User: The target is a PPC domain-containing protein from an Actinomycetes bacterium.

Target sequence: MRTYPSDDGRAAFVSLERDEDLMDGLNLAVAELGFRAATLQVIGGLEEAALGYLDPSTQEYVRTTTGHVEIASGLGNVSVRDGEPFIHLHLVVSGIDGSARGGHAMDGCRAFVVEAYLRELTGPPPVRLPVEGMALKVWPGTPPTAS

Starting minibinder: SKEELEERKKDLLEKFKEIAKEVVSDEDFEVYEELHEEFKDDFEESESMKEFISILAYFFQEMYYYLYKNGDYDTADEAAKEFSKLLEEELKSQ

Predicted starting complex, target first:
């Protein structure tokens, strides 16, 4: 992993080495940059992808894996979870036939070529907290209506 | 029951307060007390633990905001960690 920060330190391009884990490499970049809240954009290619789908009926992630794919779209953010920076990233990947699939980026996305952009959101980060009936910790919002 | 709800609300709020006392400085605990006074009616008017926990989460985001703006980044993050643990335990006990 290598960072290419802006002069003001508020943004950076990030590249990963081939065979680096995507999430590990991005977490190292966030730690090096000292970002606690940011936007994240990712393109490139993966030799392997691991994608999750949070099943709303079970509150469990269904994991799928692929071989070599293009990263057609990678969008996410950095916020605070359990007192630490946390990357939430979704990918759309495409195979050789142009078919697309997507989901939550998990451990096991192995880089072929990864190029990312991180832009810091200055000021207090949103904090992810547990909520009833959801496996995912979420940002606090307007209190929900009782259901 | 309504009595059970009010007891659970009180118990959780007291645990929140004890974490705040332990984790934050005396100066930052004054921020906690001021924010608590602002949210007091919202806490009392909530009609379910789901609603009460949502108000607590919103309250904590406001507290995190003030800790962060005061430059107390490590304290804010430790508080976030401890409050997240408390909320997890409360949701698990249902």
């Amino acid at each position: 992993m290598r960072t290419y920060p802006s002069d003001d330190g508020r943004a950076a391009f990030v590249s990963l080495e081939r065979d680096e884990d995507l999430m590990d490499g991005l977490n190292l970049a966030v730690a090096e940059l000292g970002f606690r809240a940011a936007t994240l954009q990712v393109i490139g290619g993966l030799e392997e992808a691991a994608l999750g789908y949070l099943d709303p009926s079970t509150q469990e992630y269904v994991r799928t894996t692929t071989g070599h794919v293009e990263i057609a779209s990678g969008l996410g953010n950095v916020s605070v979870r359990d007192g630490e920076p946390f990357i939430h990233l979704h990918l759309v990947v495409s195979g050789i036939d142009g078919s697309a699939r997507g989901g939550h980026a998990m451990d096991g996305c192995r880089a072929f070529v990864v190029e990312a952009y991180l832009r810091e959101l200055t000021g207090p980060p949103p904090v992810r907290l547990p909520v009833e009936g959801m496996a995912l910790k979420v940002w606090p919002g307007t209190p929900p209506t009782a259901s | 029951s309504k009595e059970e709800l009010e007891e659970r609300k009180k118990d959780l709020l007291e645990k929140f307060k004890e974490i705040a006392k332990e984790v934050v400085s005396d100066e930052d605990f004054e921020v906690y007390e001021e924010l608590h006074e602002e949210f007091k009616d919202d806490f009392e008017e909530s009609e379910s633990m789901k609603e009460f926990i949502s108000i607590l989460a919103y309250f904590f985001q406001e507290m995190y905001y003030y800790l962060y703006k005061n430059g107390d980044y490590d304290t804010a993050d430790e508080a976030a960690k401890e409050f997240s643990k408390l909320l997890e335990e409360e949701l698990k006990s249902q």

Advisor: Every structure and effect discussed here is a computed prediction, plausible but unconfirmed by measurement.

User: Binder Ala57 rests against target Pro140. Is the Ala57Gln variant predicted to bind more strongly?

Advisor: No, it is predicted to bind about as well. Glutamine adds contact with target Leu129 and a hydrogen bond to the backbone of target Pro130, but binder Gln61 loses its hold on target Pro125 and Pro126. The changes may cancel. The starting sequence remains the working design.

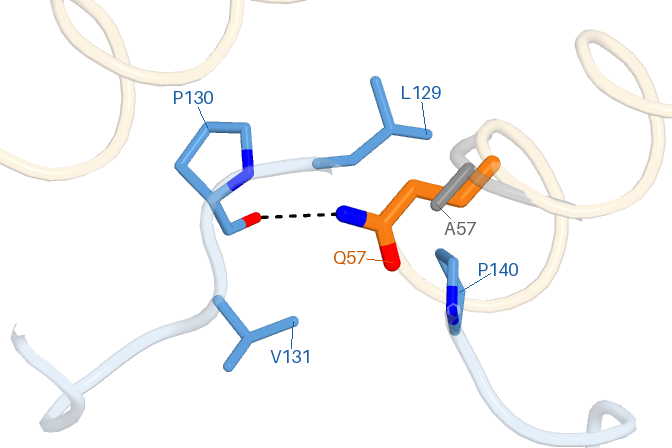
Ala57Gln near target Leu129, Pro130 and Pro140, with the old side chain gray, the new orange and target residues blue. The close-ups each come from a single predicted structure, whose polar contacts are dashed; a bond that most other predictions lack is treated as absent in the text.

User: Binder Gln61 hydrogen-bonds to the backbone of target Pro125 and Val127, and binder Tyr65 touches target Pro124. Should I prioritize Gln61Asn with Tyr65Asn?

Advisor: There is no particular reason to; predicted binding is unchanged. The binder's shorter Asn61 loses steady contact, while its Asn65 still meets target Pro124. One swap could be offsetting the other.

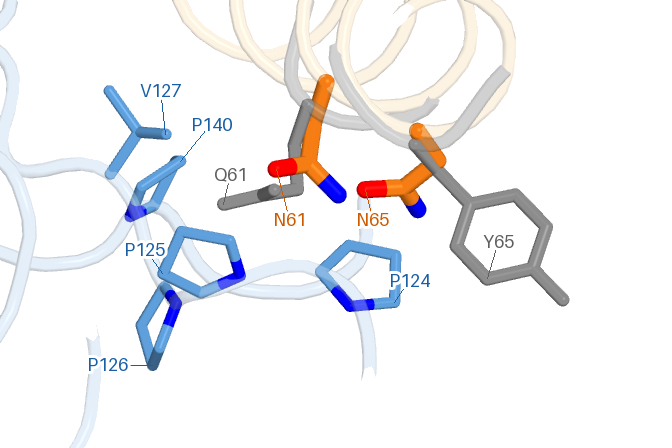
Gln61Asn and Tyr65Asn beside target Pro124, Pro125 and Val127.

User: Binder Tyr68 lies against target Arg36, Gly123, Pro124 and Pro125, and binder Ser84 hydrogen-bonds to target Asp82 and Lys137. Should I expect Tyr68Trp with Ser84Phe to leave binding intact, or change it?

Advisor: Expect a large change for the worse. The binder can no longer be placed reliably on the target. Both replacements are bulkier, and phenylalanine cannot supply serine's hydrogen bonds, so either could be responsible.

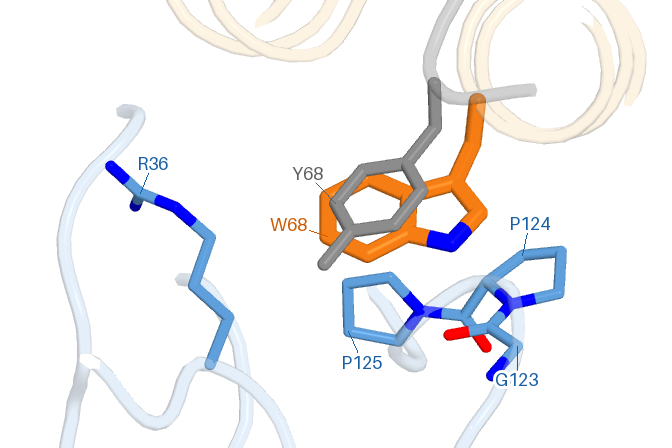
Tyr68Trp with target Arg36 and Gly123 through Pro125.

User: Does Tyr68Leu alone, facing that same patch, push predicted affinity up or down?

Advisor: Far down in the prediction, with no dependable bound arrangement. Tyrosine's flat ring probably fits the glycine and prolines in a way that branched leucine cannot.

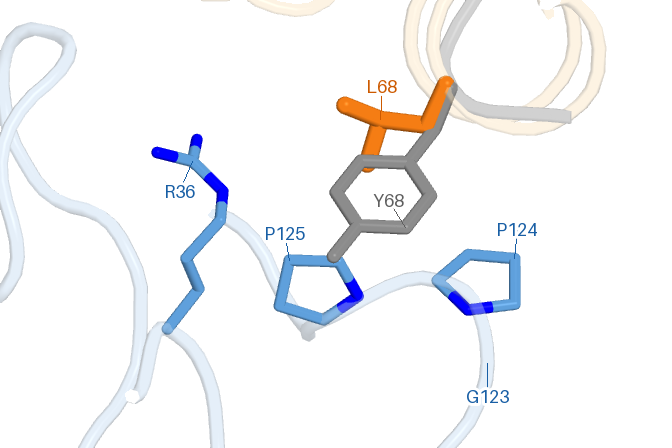
Tyr68Leu with target Arg36 and Gly123 through Pro125.

User: Binder Ile55 touches target Pro143, and binder Ser84 links target Asp82 and Lys137. Is Ile55Met with Ser84Gln predicted to be a stronger binder?

Advisor: No, it is predicted to be far weaker, and its placement is uncertain. Position 84 may need a small polar side chain, since phenylalanine there also accompanies a collapse, though neither variant isolates it.

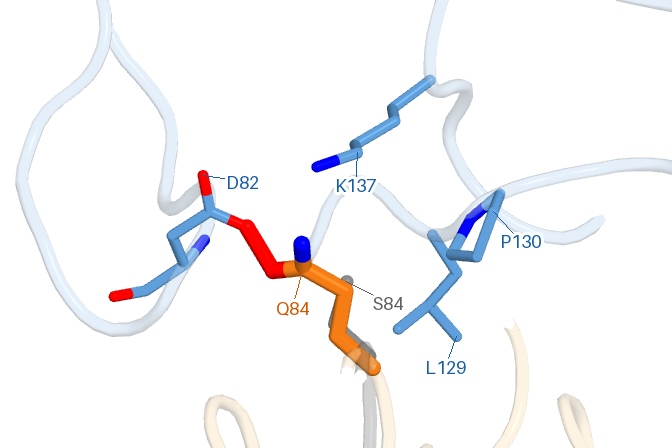
Ser84Gln near target Asp82 and Lys137.

User: Binder Ala57 contacts target Pro140, and binder Lys69 only grazes target Pro124. Should I prioritize Ala57Ser with Lys69Arg?

Advisor: Yes; predicted binding rises, and both swaps enter the working design. Serine stays against target Pro140, while arginine settles onto target Pro124. Its broad, flat end may cover the proline better, but the credit cannot be divided.

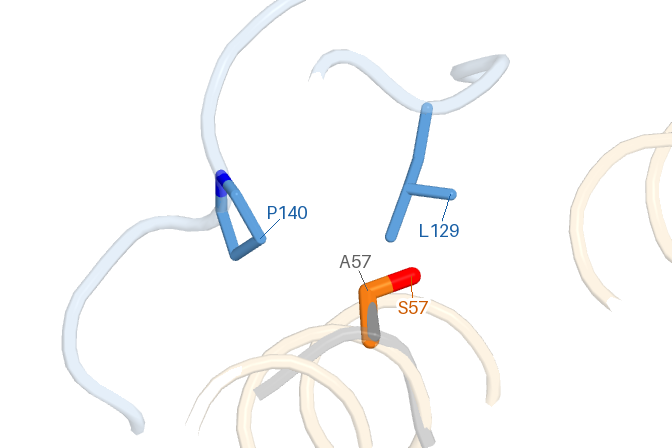
Ala57Ser beside target Leu129 and Pro140.

User: Binder Gln61 bonds to the backbone of target Pro125 and Val127, and binder Phe83 now meets target Leu129. Should I expect Gln61Tyr with Phe83Leu to preserve binding, or change it?

Advisor: Expect a change for the worse. Leucine keeps the contact with target Leu129, but tyrosine bonds to the backbone of target Pro124 and Pro125. Losing the bond to target Val127 may matter, as may the smaller side chain at binder position 83.

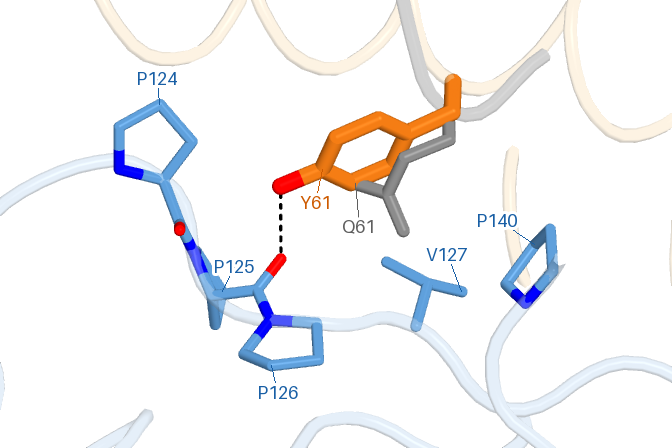
Gln61Tyr along target Pro124 through Val127.

User: Binder Tyr73 has no lasting target contact, while binder Leu91 sits against target Pro130, Val131 and Glu132. I'd welcome your opinion on whether Tyr73Ile with Leu91Ile pushes predicted affinity up or down.

Advisor: Up, by the prediction, and both join the working design. Binder Ile91 keeps the same partners, binder Ile73 brushes target Arg36, and binder Gln61 gains contact with target Pro140. The fit may be subtly better, though these small changes don't clearly explain the gain.

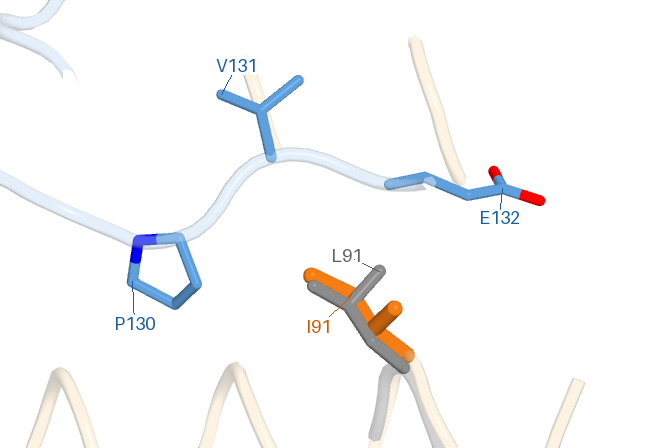
Leu91Ile against target Pro130, Val131 and Glu132.

User: Binder Gln61 holds target Pro125 through Val127 and Pro140, and binder Lys81 touches target Asp82. Is Gln61Asn with Lys81Ala predicted to bind more strongly?

Advisor: No, it is predicted to be weaker. Asparagine loses the backbone bonds and only skims target Val127 and Pro140, probably because it is too short. Alanine still touches target Asp82, but removing a positive charge beside that acid could also hurt.

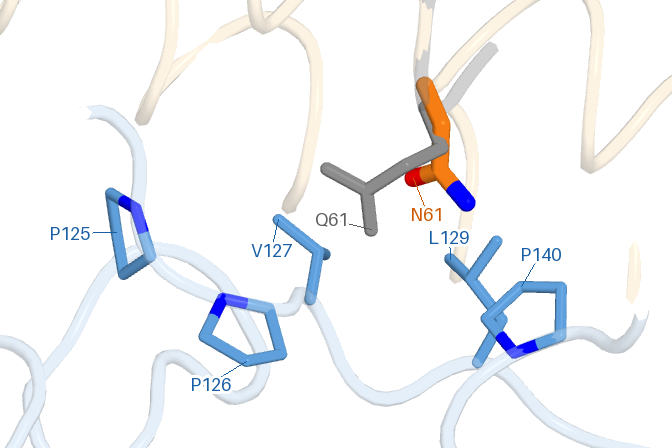
Gln61Asn near target Pro125, Val127 and Pro140.

User: Binder Ala80 lightly contacts target Gly83 and Val127. Should I prioritize Ala80Phe together with Gln61Trp, which replaces the backbone-bonding glutamine?

Advisor: No, deprioritize it; predicted binding falls sharply, and no trustworthy complex emerges. The large rings may crowd the interface, on top of sacrificing glutamine's bonds.

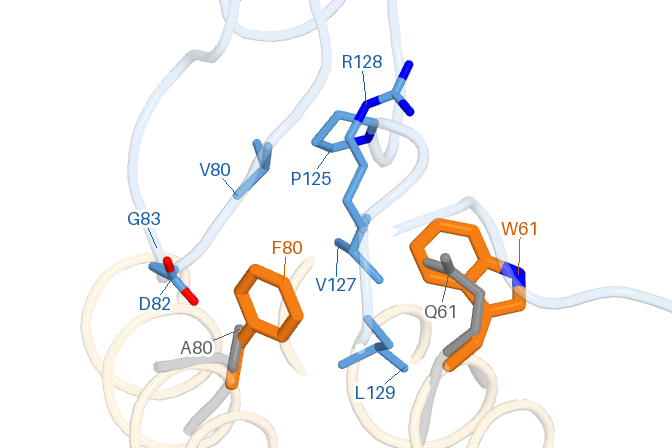
Ala80Phe and Gln61Trp near target Gly83, Pro125 and Val127.

User: Binder Glu47, in a loop, has no steady target partner, and binder Ile55 touches target Pro143. Should I expect Glu47His with Ile55Val to leave binding intact, or change it?

Advisor: Expect it to stay intact. Histidine makes no lasting contact and valine still reaches target Pro143, so the interface seems little altered. Neither swap is kept.

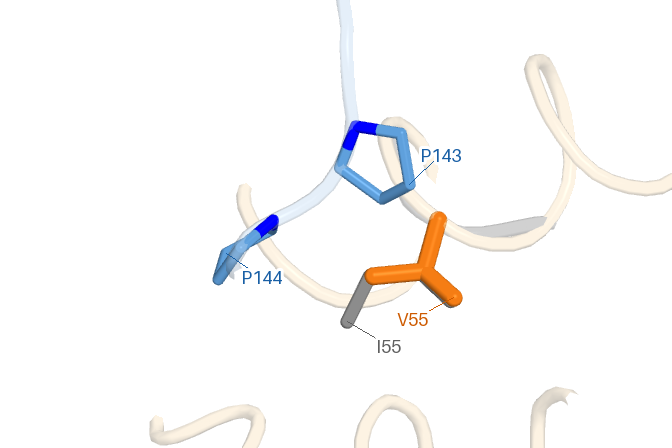
Ile55Val beside target Pro143 and Pro144.

User: Binder Glu45 grazes target Ala146, and binder Tyr58 rests on target Thr142 and Pro143. Does Glu45Met with Tyr58Lys move predicted affinity up or down?

Advisor: Neither direction, the prediction suggests. Methionine has no steady contact, while lysine runs along target Pro140 through Pro144 and bonds to the backbone of target Thr142. Extra contact with this possibly flexible tail seems to earn little, and the working design stands.

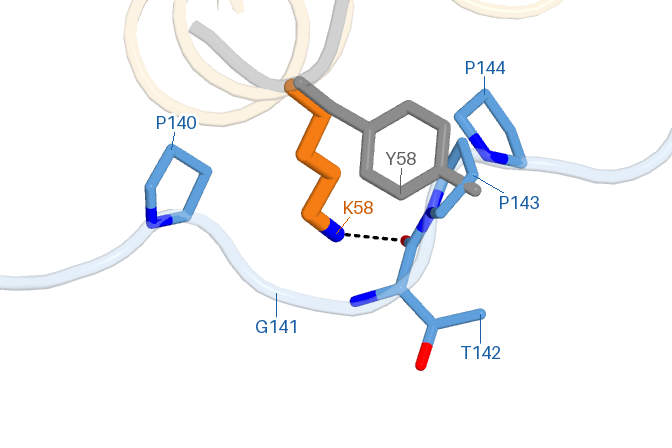
Tyr58Lys along target Pro140 through Pro144.

User: Binder Tyr65 leans on target Pro124. Is Tyr65Asn alone predicted to give a stronger binder?

Advisor: Yes, it is predicted to be stronger, and it enters the working design. Asparagine touches the same proline, so the contacts don't explain why. This gain may have masked a cost of Gln61Asn in their earlier pairing.

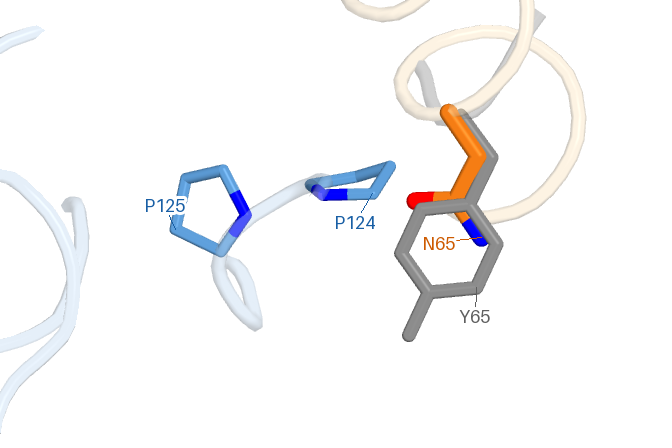
Tyr65Asn beside target Pro124 and Pro125.

User: Binder Asp77 forms a salt bridge with target Arg36 and touches target Gly83. Should I prioritize Asp77Thr?

Advisor: No; predicted binding falls. Threonine keeps both partners, but a hydrogen bond replaces the salt bridge, and binder Tyr64 loses its own bond to target Arg36. The negative charge probably both attracts and positions that arginine.

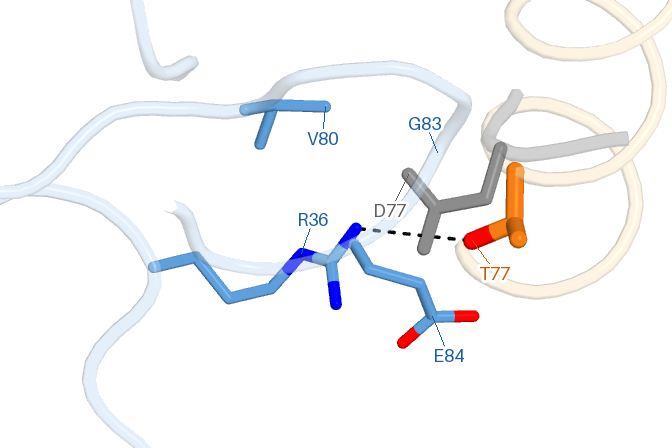
Asp77Thr near target Arg36 and Gly83.

User: Binder Glu44 lacks steady target contact, and binder Tyr58 covers target Gly141 through Pro143. Should I expect Glu44Asp with Tyr58Ala to preserve binding, or change it?

Advisor: Expect binding to be preserved. Alanine touches only target Pro143, while binder Phe39 and Asp42 pick up contacts with the tail. The ring appears dispensable, but neither swap is adopted.

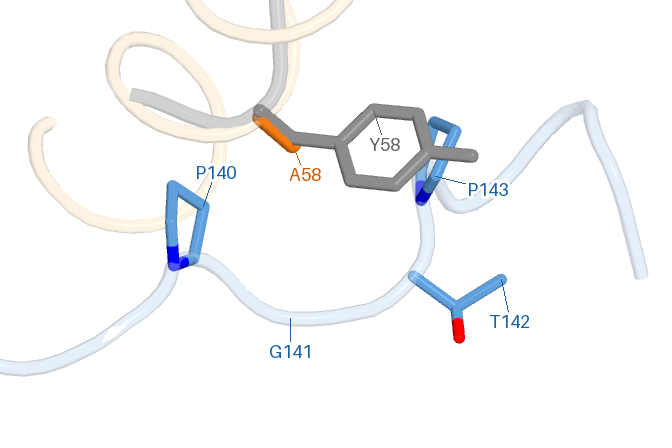
Tyr58Ala beside target Gly141, Thr142 and Pro143.

User: What if that peripheral Glu44Asp accompanies Gln61Asn, where glutamine bonds to target Pro125 and Val127? Does predicted affinity go up or down?

Advisor: Down, in the prediction. Asparagine again misses the backbone bonds, and binder Tyr58 loses contact with target Thr142. Since Glu44Asp is tolerated in the previous variant, shortening the glutamine is the likely cause.

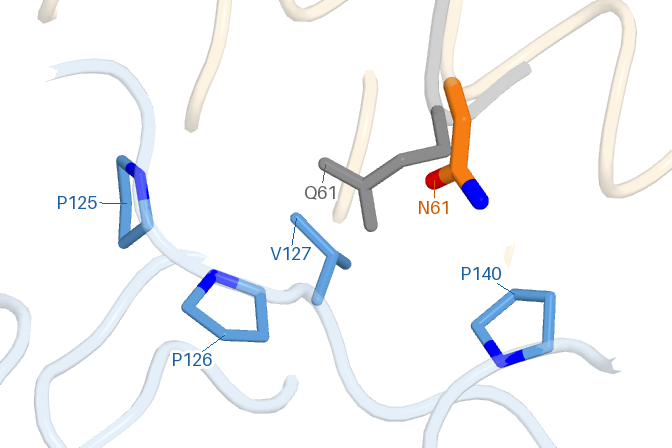
Gln61Asn with target Pro125 through Val127 and Pro140.

User: Binder Ile55 now has no steady contact, and binder Asn65 touches target Pro124. Is Ile55Trp with Asn65Trp predicted to bind more strongly?

Advisor: No, it is predicted to be weaker. Binder Trp55 reaches target Pro143, and binder Trp65 adds a bond to the backbone of target Pro125. These added contacts don't explain the loss, though accommodating such bulk may carry a cost.

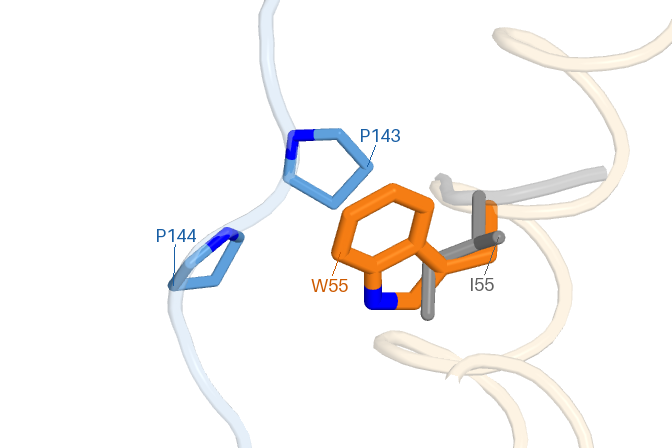
Ile55Trp beside target Pro143 and Pro144.

User: Which design comes out best, and what does this target want?

Advisor: The best carries Ala57Ser, Tyr65Asn, Lys69Arg, Tyr73Ile and Leu91Ile, and is predicted to bind far better than the start, with a confidently modelled interface.

Final sequence: SKEELEERKKDLLEKFKEIAKEVVSDEDFEVYEELHEEFKDDFEESESMKEFISILSYFFQEMYNYLYRNGDIDTADEAAKEFSKLLEEEIKSQ

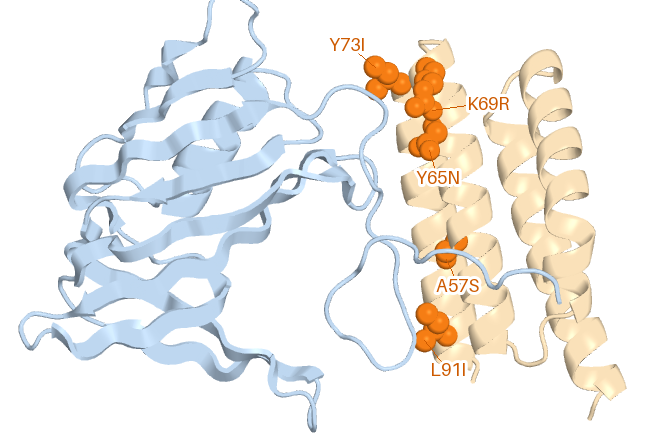
The final complex, with the target pale blue, the binder pale orange and side chains that differ from the start as orange spheres.

The predictions favor the binder's third and fourth helices lying against the target's loops. On the third, binder Gln61 offers an amide long enough to reach the backbone of target Pro125 and Val127, and binder Tyr68 lays an aromatic ring over target Gly123 through Pro125. Beside target Pro124, asparagine is favored over tyrosine at binder position 65.

On the fourth, binder Asp77 supplies a negative charge for target Arg36, apparently helped by binder Tyr64. The binder's small, polar Ser84 links target Asp82 and Lys137, its acidic Glu88 pairs with that lysine, and its hydrophobic Phe83, Leu87 and Ile91 cover target Leu129 through Glu132. Binder Ser57 with Arg69, and Ile73 with Ile91, are supported only as pairs.

The predictions argue against leucine at binder position 68 and neutralizing 77 and, less directly, against replacing glutamine at 61 or enlarging 80 or 84. Extra contact with the target's tail brings no predicted gain in these variants.